A binder for this site on a TPR repeat-containing protein from Desulfovibrionaceae faced a mixed chemical problem. Nonpolar side chains from helices, strands and loops lay beside charged groups and exposed backbone. Covering nonpolar surface is generally favorable, but polar groups covered along with it lose their water and need new partners. All structures and binding effects described here were inferred by computation, and none was measured.

Target sequence: MAINAFEGLDYPIKGVFSTDREMKIGFGATKRTVMQNVLVFVEQDKGGRIWGQVINENDIPSGERFVISQEELLEAYLPDPSVYHKRVLPAVRNLNKTISRAERHRSHGELFSAEYEFNNALQIDEENVRATFGLGLVYLDRADSQKAQQVFERLILLDAAFESPHKHMFNEFGIKLRKNSMYEESLRFYARAAELAGDDDHLMYNIARSLLESGDNDGAVRYMKKALALNPDLREARMLSKFLEKKT

Starting minibinder, 67 residues: SPLETLRELARRYPKTVGQLVSAYRAARAGEDPEENEELVDFRVRVLSRLKGVPEEVLFEALREAVS

Co-folded model of the target and the binder:
């Protein structure tokens, strides 16, 4: 067989496990270790690293992911396929349906229906990245800067919002902030993205664009130069550079 | 041998192997067979993938252990 043995088993370890986790409670000299049994969604990535994510009260994997060693998984984690298939998968499916419905409402200009459904999703998973972006985009589409600001403040605290799976969404959000003349928020958003994901050419260009539209031409030139230093062939930055040269 | 392989894994991972053997016995006895067969299949796959033991060796060991 010339085919990789994992082609039919290409899907890694994925499922729900239970484990006892240590928690420290108390104050100062009376601090104690308490063990709590928790459900954890476990997923192995393509590099073989094993990730865990605690399952919330509504059966949704939510919050910060953590690394689990192979030995720790084998020693301390007990699989629970019934909870995975009967509780967690249906809950995730239903949450994704709610979010998708909200996104369809927004795409059709039905902004109050979209808001309602995004809020329903956030009641189930308060840290849901898709739903938080979607709600913020609804408020930006509606030009409700006060509510958009409130969602923005929540969103920049979600480290996962700036990871690769959400790149399309955080790009749209940053552009909508700029188009709503929320330039300080746009710049804070991109600064947070650079802090967590590192600099890239499109990020530097987006910063330059926001600086230009806010009236900081010198800043725009600096960041456009940074974008071109990262990618000399970035068409958008070359076009903007030529535009700025004509103005001088 | 298969049974010796399973016994070595049980010494290292008693909770994991204990759950596996218990689920296998329950499935053979007709107790919640769908759930217990799924648990067996899943734990066998996890052990096989992480420790490099072929699944057929683990199933043979399970059959011997409950015989």

In the starting model, the binder's third helix supplied much of the interface. Its Leu39 and Phe42 lay around target Pro79, while Val46, Leu47 and Leu50 together covered target Ile13 and Leu74. Binder Arg12, Tyr13 and Lys51 surrounded target Glu71. This design was the first reference, and each trial was compared with the best design up to that point.

Trial 1 introduced K51E, which was predicted to destabilize the complex. Binder Lys51, in helix 3, had formed a salt bridge with target Glu71 and rested against Leu74. The variant could not be placed reliably, so its contacts were unknown, but exchanging an attraction for a repulsion between two carboxylates was a plausible cause. The starting design remained the reference.

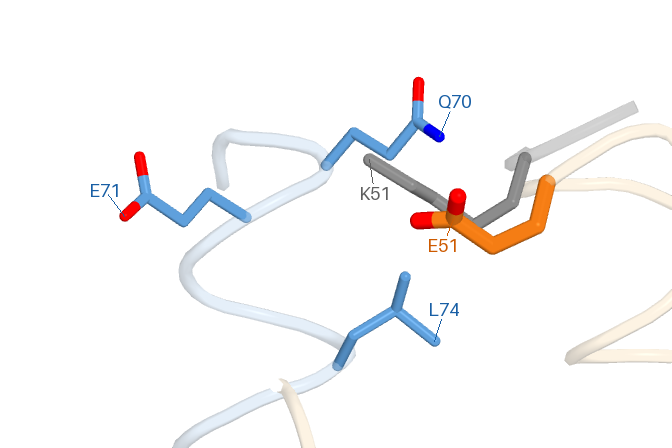
K51E, with the old side chain in gray, the new one in orange, and target Gln70, Glu71 and Leu74 in blue. Only one of the repeated predictions is pictured each time, with dashes for its possible hydrogen bonds; only those that persist from model to model count as bonds in the text.

Trial 2 combined T16S and V53I, and predicted binding was improved. In binder helix 2, serine kept the hydrogen bond that threonine had made to the backbone of target Leu74. At binder loop position 53, neither valine nor isoleucine touched the target consistently. The contacts did not explain the gain, and neither mutation could be credited alone. Both were carried forward.

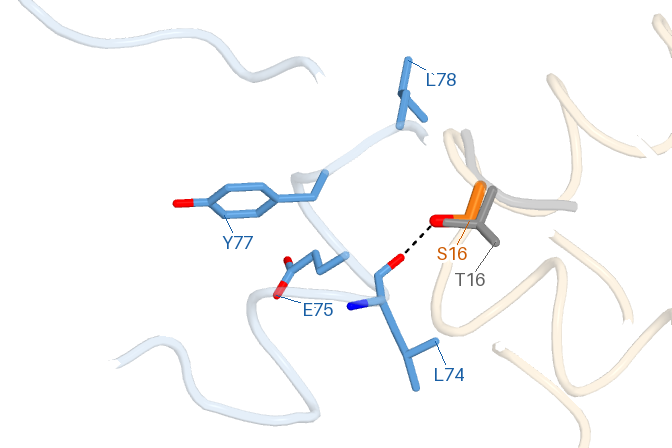
T16S beside target Leu74, Glu75, Tyr77 and Leu78.

With R45M in trial 3, the modelled interface improved greatly. Binder Arg45, in helix 3, had only grazed target Tyr11, whereas methionine settled against target Ile13. A flexible nonpolar chain probably suited this spot because it could cover the isoleucine without bringing an unpaired charge to the interface. Met45 became part of the reference.

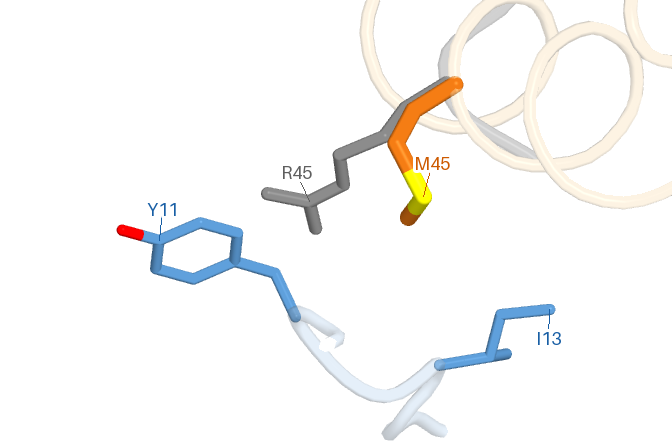
R45M with target Tyr11 and Ile13.

Trial 4 paired F42W with K51Y, and predicted binding was sharply reduced. In the reference, binder Phe42 lay against target Phe17, Pro79 and Pro81, and binder Lys51 still met target Glu71 and Leu74. No dependable arrangement emerged for the variant. Tryptophan may have been too bulky, and tyrosine could not supply a salt bridge, but the two effects could not be separated. Neither mutation was kept.

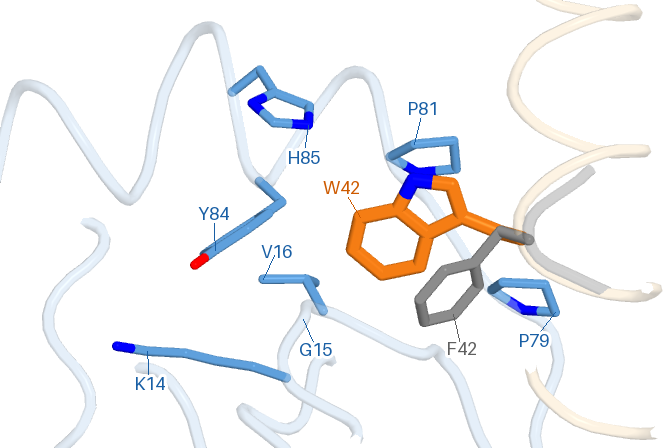
F42W among target Lys14, Gly15, Val16, Pro79, Pro81, Tyr84 and His85.

In trial 5, L50M made the modelled interface deteriorate. Binder Leu50, in helix 3, had fitted against target Ile13, Gln70 and Leu74. Methionine retained these neighbors, reached target Ile50, and made a hydrogen bond from its backbone to target Gln70. The added contacts therefore did not account for the result. Perhaps branched leucine filled the space with less loss of conformational freedom, and it stayed in the reference.

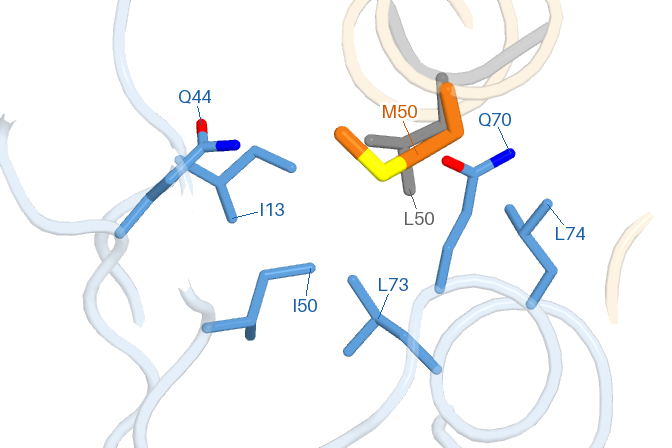
L50M with target Ile13, Gln44, Ile50, Gln70, Leu73 and Leu74.

Trial 6 tested E64R, and predicted binding was essentially unchanged. Position 64 lay in binder helix 4, where neither side chain had a lasting contact with the target. Unlike the charge reversal at binder position 51, this one had no interfacial salt bridge to disturb, which probably explained its neutrality. It was not adopted.

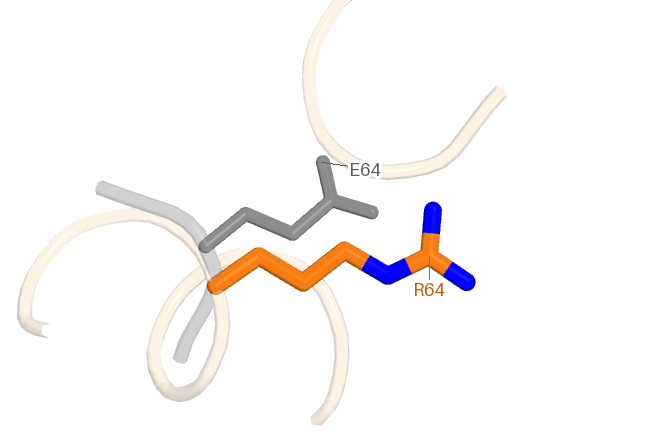
E64R, with no target residue near enough to be drawn.

The mutation in trial 7, R49P, was predicted to destabilize the complex severely. In the reference, binder Arg49 hydrogen-bonded to the backbone of target Tyr11 and leaned on Tyr11 and Ile13. The variant bound in a different modelled orientation, with proline against target Ile13 and Leu73. Proline cannot replace arginine as a hydrogen bond donor and lacks the amide hydrogen that helices rely on, so it may also have distorted helix 3. Arg49 was retained.

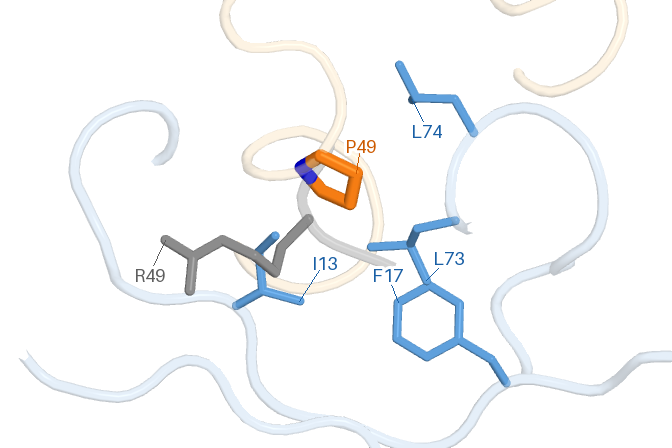
R49P, with the old binder superimposed on the new pose, near target Ile13, Phe17, Leu73 and Leu74.

Trial 8 brought Y13H, and the modelled interface deteriorated markedly. From a binder loop, Tyr13 had hydrogen-bonded to target Glu71 while lying across Glu71, Leu74 and Glu75. Histidine kept only the contacts with Leu74 and Glu75. Elsewhere, binder Ser16 and Gln19 lost their hydrogen bonds to the target backbone at Leu74 and Pro79, and binder Arg49 no longer rested on target Tyr11. These wider losses suggested that the longer reach of tyrosine helped seat the whole binder. The reference stood.

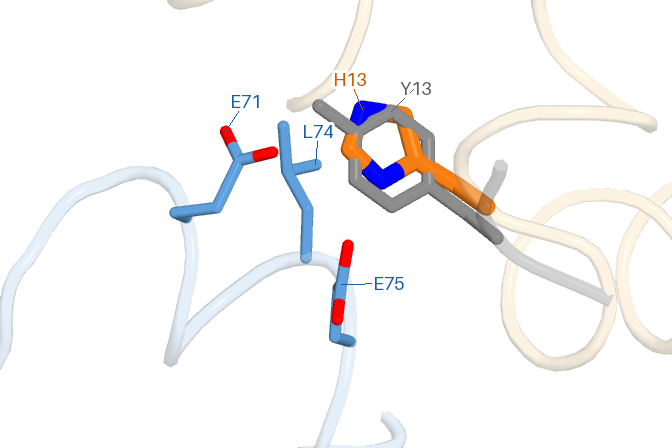
Y13H facing target Glu71, Leu74 and Glu75.

After E35I in trial 9, predicted binding was reduced. Binder Glu35, in helix 3, had rested against target Ser82, which isoleucine hardly reached. A shorter, nonpolar side chain was probably a poorer match for this polar part of the site, and glutamate was kept.

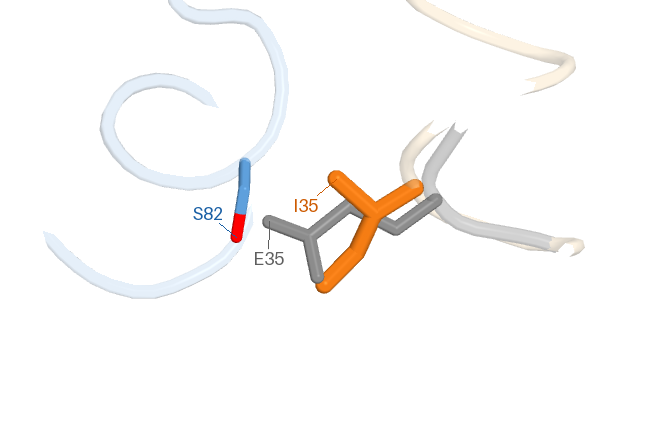
E35I next to target Ser82.

Trial 10 introduced L47K, which was predicted to destabilize the complex strongly. Binder Leu47, in helix 3, made only glancing contact with target Leu74 in the reference, yet the lysine variant had no trustworthy placement. So light a contact could hardly explain the loss. Lysine may have put a charge among nonpolar groups or upset the binder's own packing. The mutation was discarded.

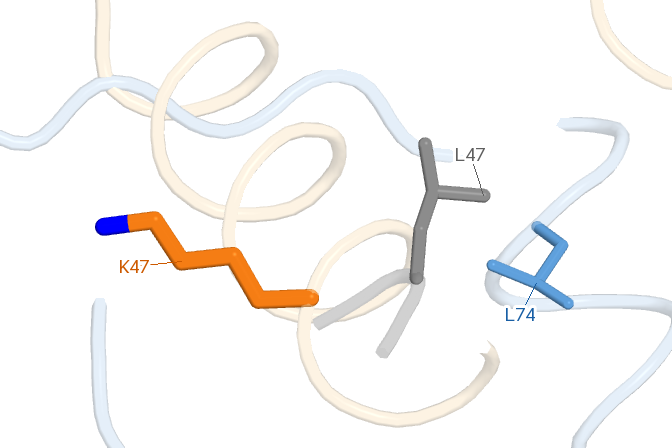
L47K, with the variant superimposed on the earlier design's pose, beside target Leu74.

With K15G in trial 11, the modelled interface deteriorated. Binder Lys15, in helix 2, had brushed target Asp20, Glu75 and Leu78. Glycine made no persistent contact, although binder Arg49 gained one with target Asp10. Glycine may have loosened the helix, or the lysine may have contributed a diffuse attraction to the nearby acids. Lys15 remained.

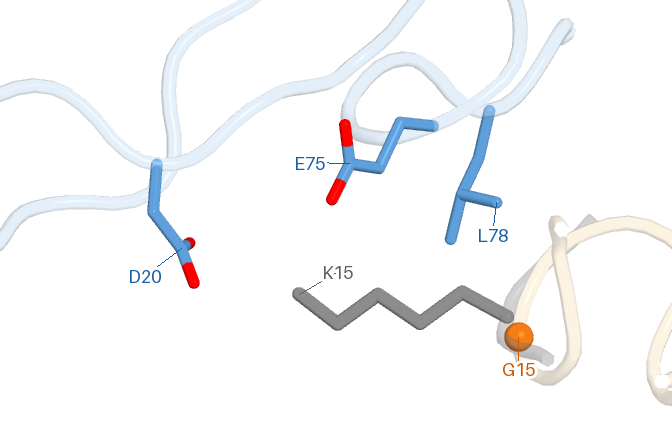
K15G with target Asp20, Glu75 and Leu78.

Trial 12 tested F42L, and predicted binding was greatly reduced. The ring of binder Phe42 had spanned target Phe17, Pro79 and Pro81, but leucine touched only Pro79. Aromatic faces pack well against proline and other aromatic rings, so nonpolar character alone was apparently insufficient at this helix 3 position. The reference did not change.

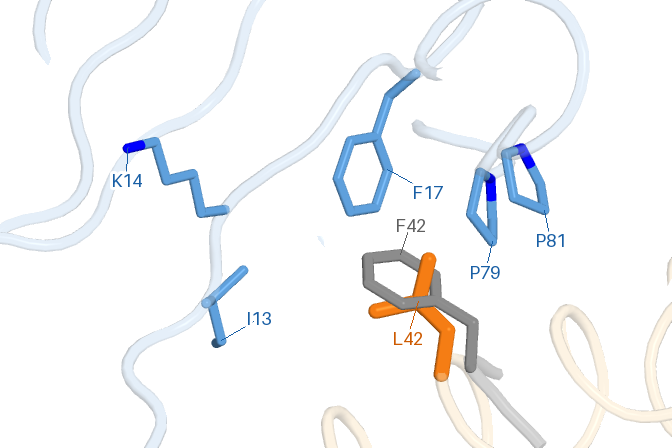
F42L among target Ile13, Lys14, Phe17, Pro79 and Pro81.

In trial 13, F42V was predicted to destabilize the complex. Valine likewise kept target Pro79 while losing Phe17 and Pro81, and binder Val46 lost its contact with target Ile13. The penalty was nevertheless smaller than with leucine, a difference that neither the contacts nor side chain size explained. Both results were consistent with a preference for the phenyl ring, which was retained.

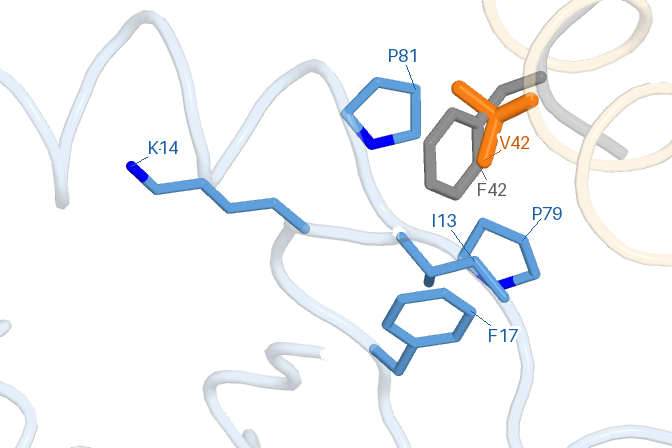
F42V among target Ile13, Lys14, Phe17, Pro79 and Pro81.

Trial 14 made the mutation L39G, and predicted binding was reduced. Binder Leu39, in helix 3, had covered target Pro79 and Pro81, whereas glycine scarcely met Pro81. Binder Arg43 also moved its hydrogen bond from the backbone of target Tyr77 to that of Pro79. Lost nonpolar packing and a more flexible helix were both plausible costs, and leucine stayed.

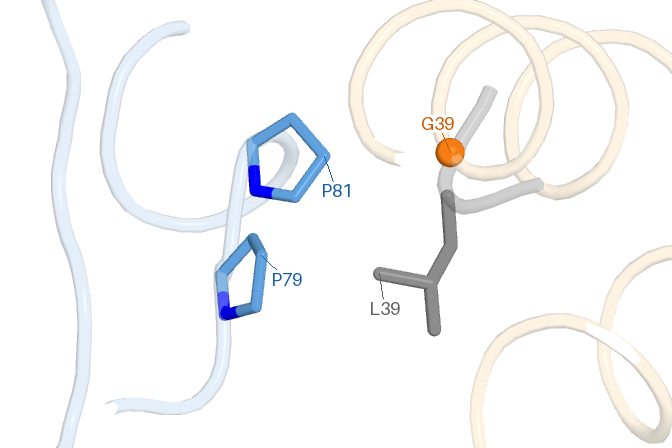
L39G beside target Pro79 and Pro81.

S22A, in trial 15, left predicted binding about the same. Neither serine nor alanine at this position in binder helix 2 engaged the target steadily, so the hydroxyl appeared to matter little to the interface. The reference kept serine.

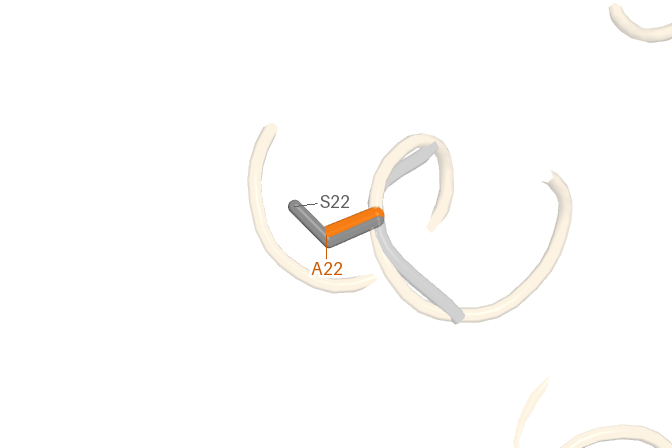
S22A, with no target residue close enough to be shown.

Trial 16 introduced R43Q, which was predicted to stabilize the complex. Binder Arg43, in helix 3, had lain against target Pro79 and hydrogen-bonded to the backbone of Tyr77. Glutamine kept the proline contact without that bond, and binder Phe42 lost its contact with target Pro81. These changes offered no explanation for the gain. One possibility was that a neutral amide cost less to remove from water than a charged guanidinium group. Gln43 was carried forward.

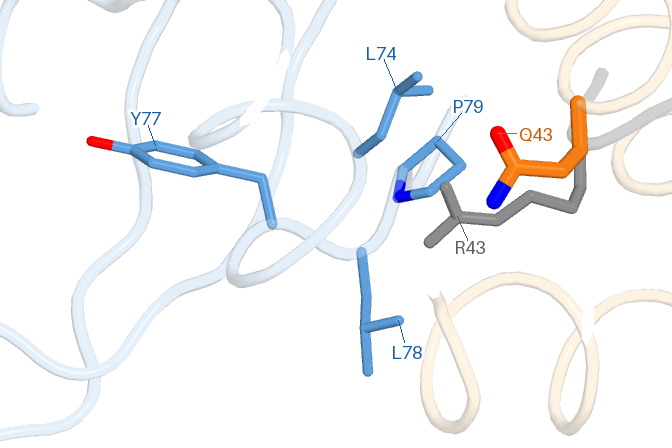
R43Q with target Leu74, Tyr77, Leu78 and Pro79.

The best design overall thus carried T16S, R43Q, R45M and V53I. Its predicted binding was greatly improved over the start, and its interface was modelled with confidence.

Final sequence: SPLETLRELARRYPKSVGQLVSAYRAARAGEDPEENEELVDFQVMVLSRLKGIPEEVLFEALREAVS

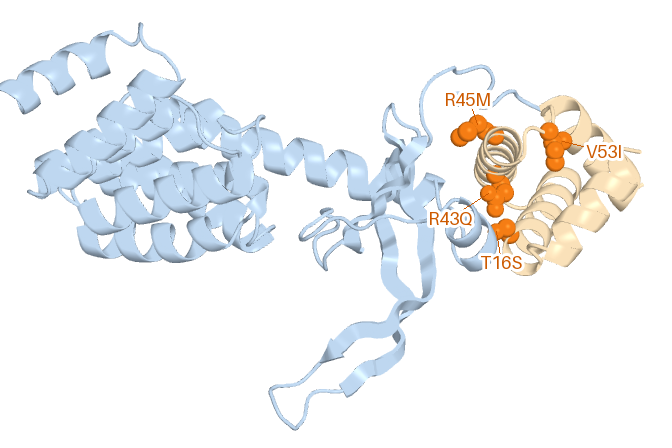
The whole final complex, with the target in pale blue, the binder in pale orange, and side chains that differ from the start as orange spheres.

Taken together, the predictions favored a binder with a nonpolar face on helix 3. Leu39 covered target Pro79 and Pro81, Phe42 met target Lys14, Phe17 and Pro79, and Met45, Val46 and Leu50 gathered around target Ile13. Phenylalanine was preferred to smaller aliphatic residues at binder position 42, methionine to arginine at 45, leucine to methionine at 50, and neutral glutamine to arginine at 43.

Around that face, the predictions favored polar groups with specific partners: binder Tyr13 and Lys51 at target Glu71, binder Arg49 at the backbone of target Tyr11, and binder Glu35 at target Ser82. Binder Arg12, Ser16, Gln19 and Glu38 added polar contacts whose individual worth was not tested. The changes to avoid, by these predictions, were an acid at binder position 51, lysine at 47, a shorter ring at 13, a nonpolar replacement at 35, and glycine or proline in the helices facing the target.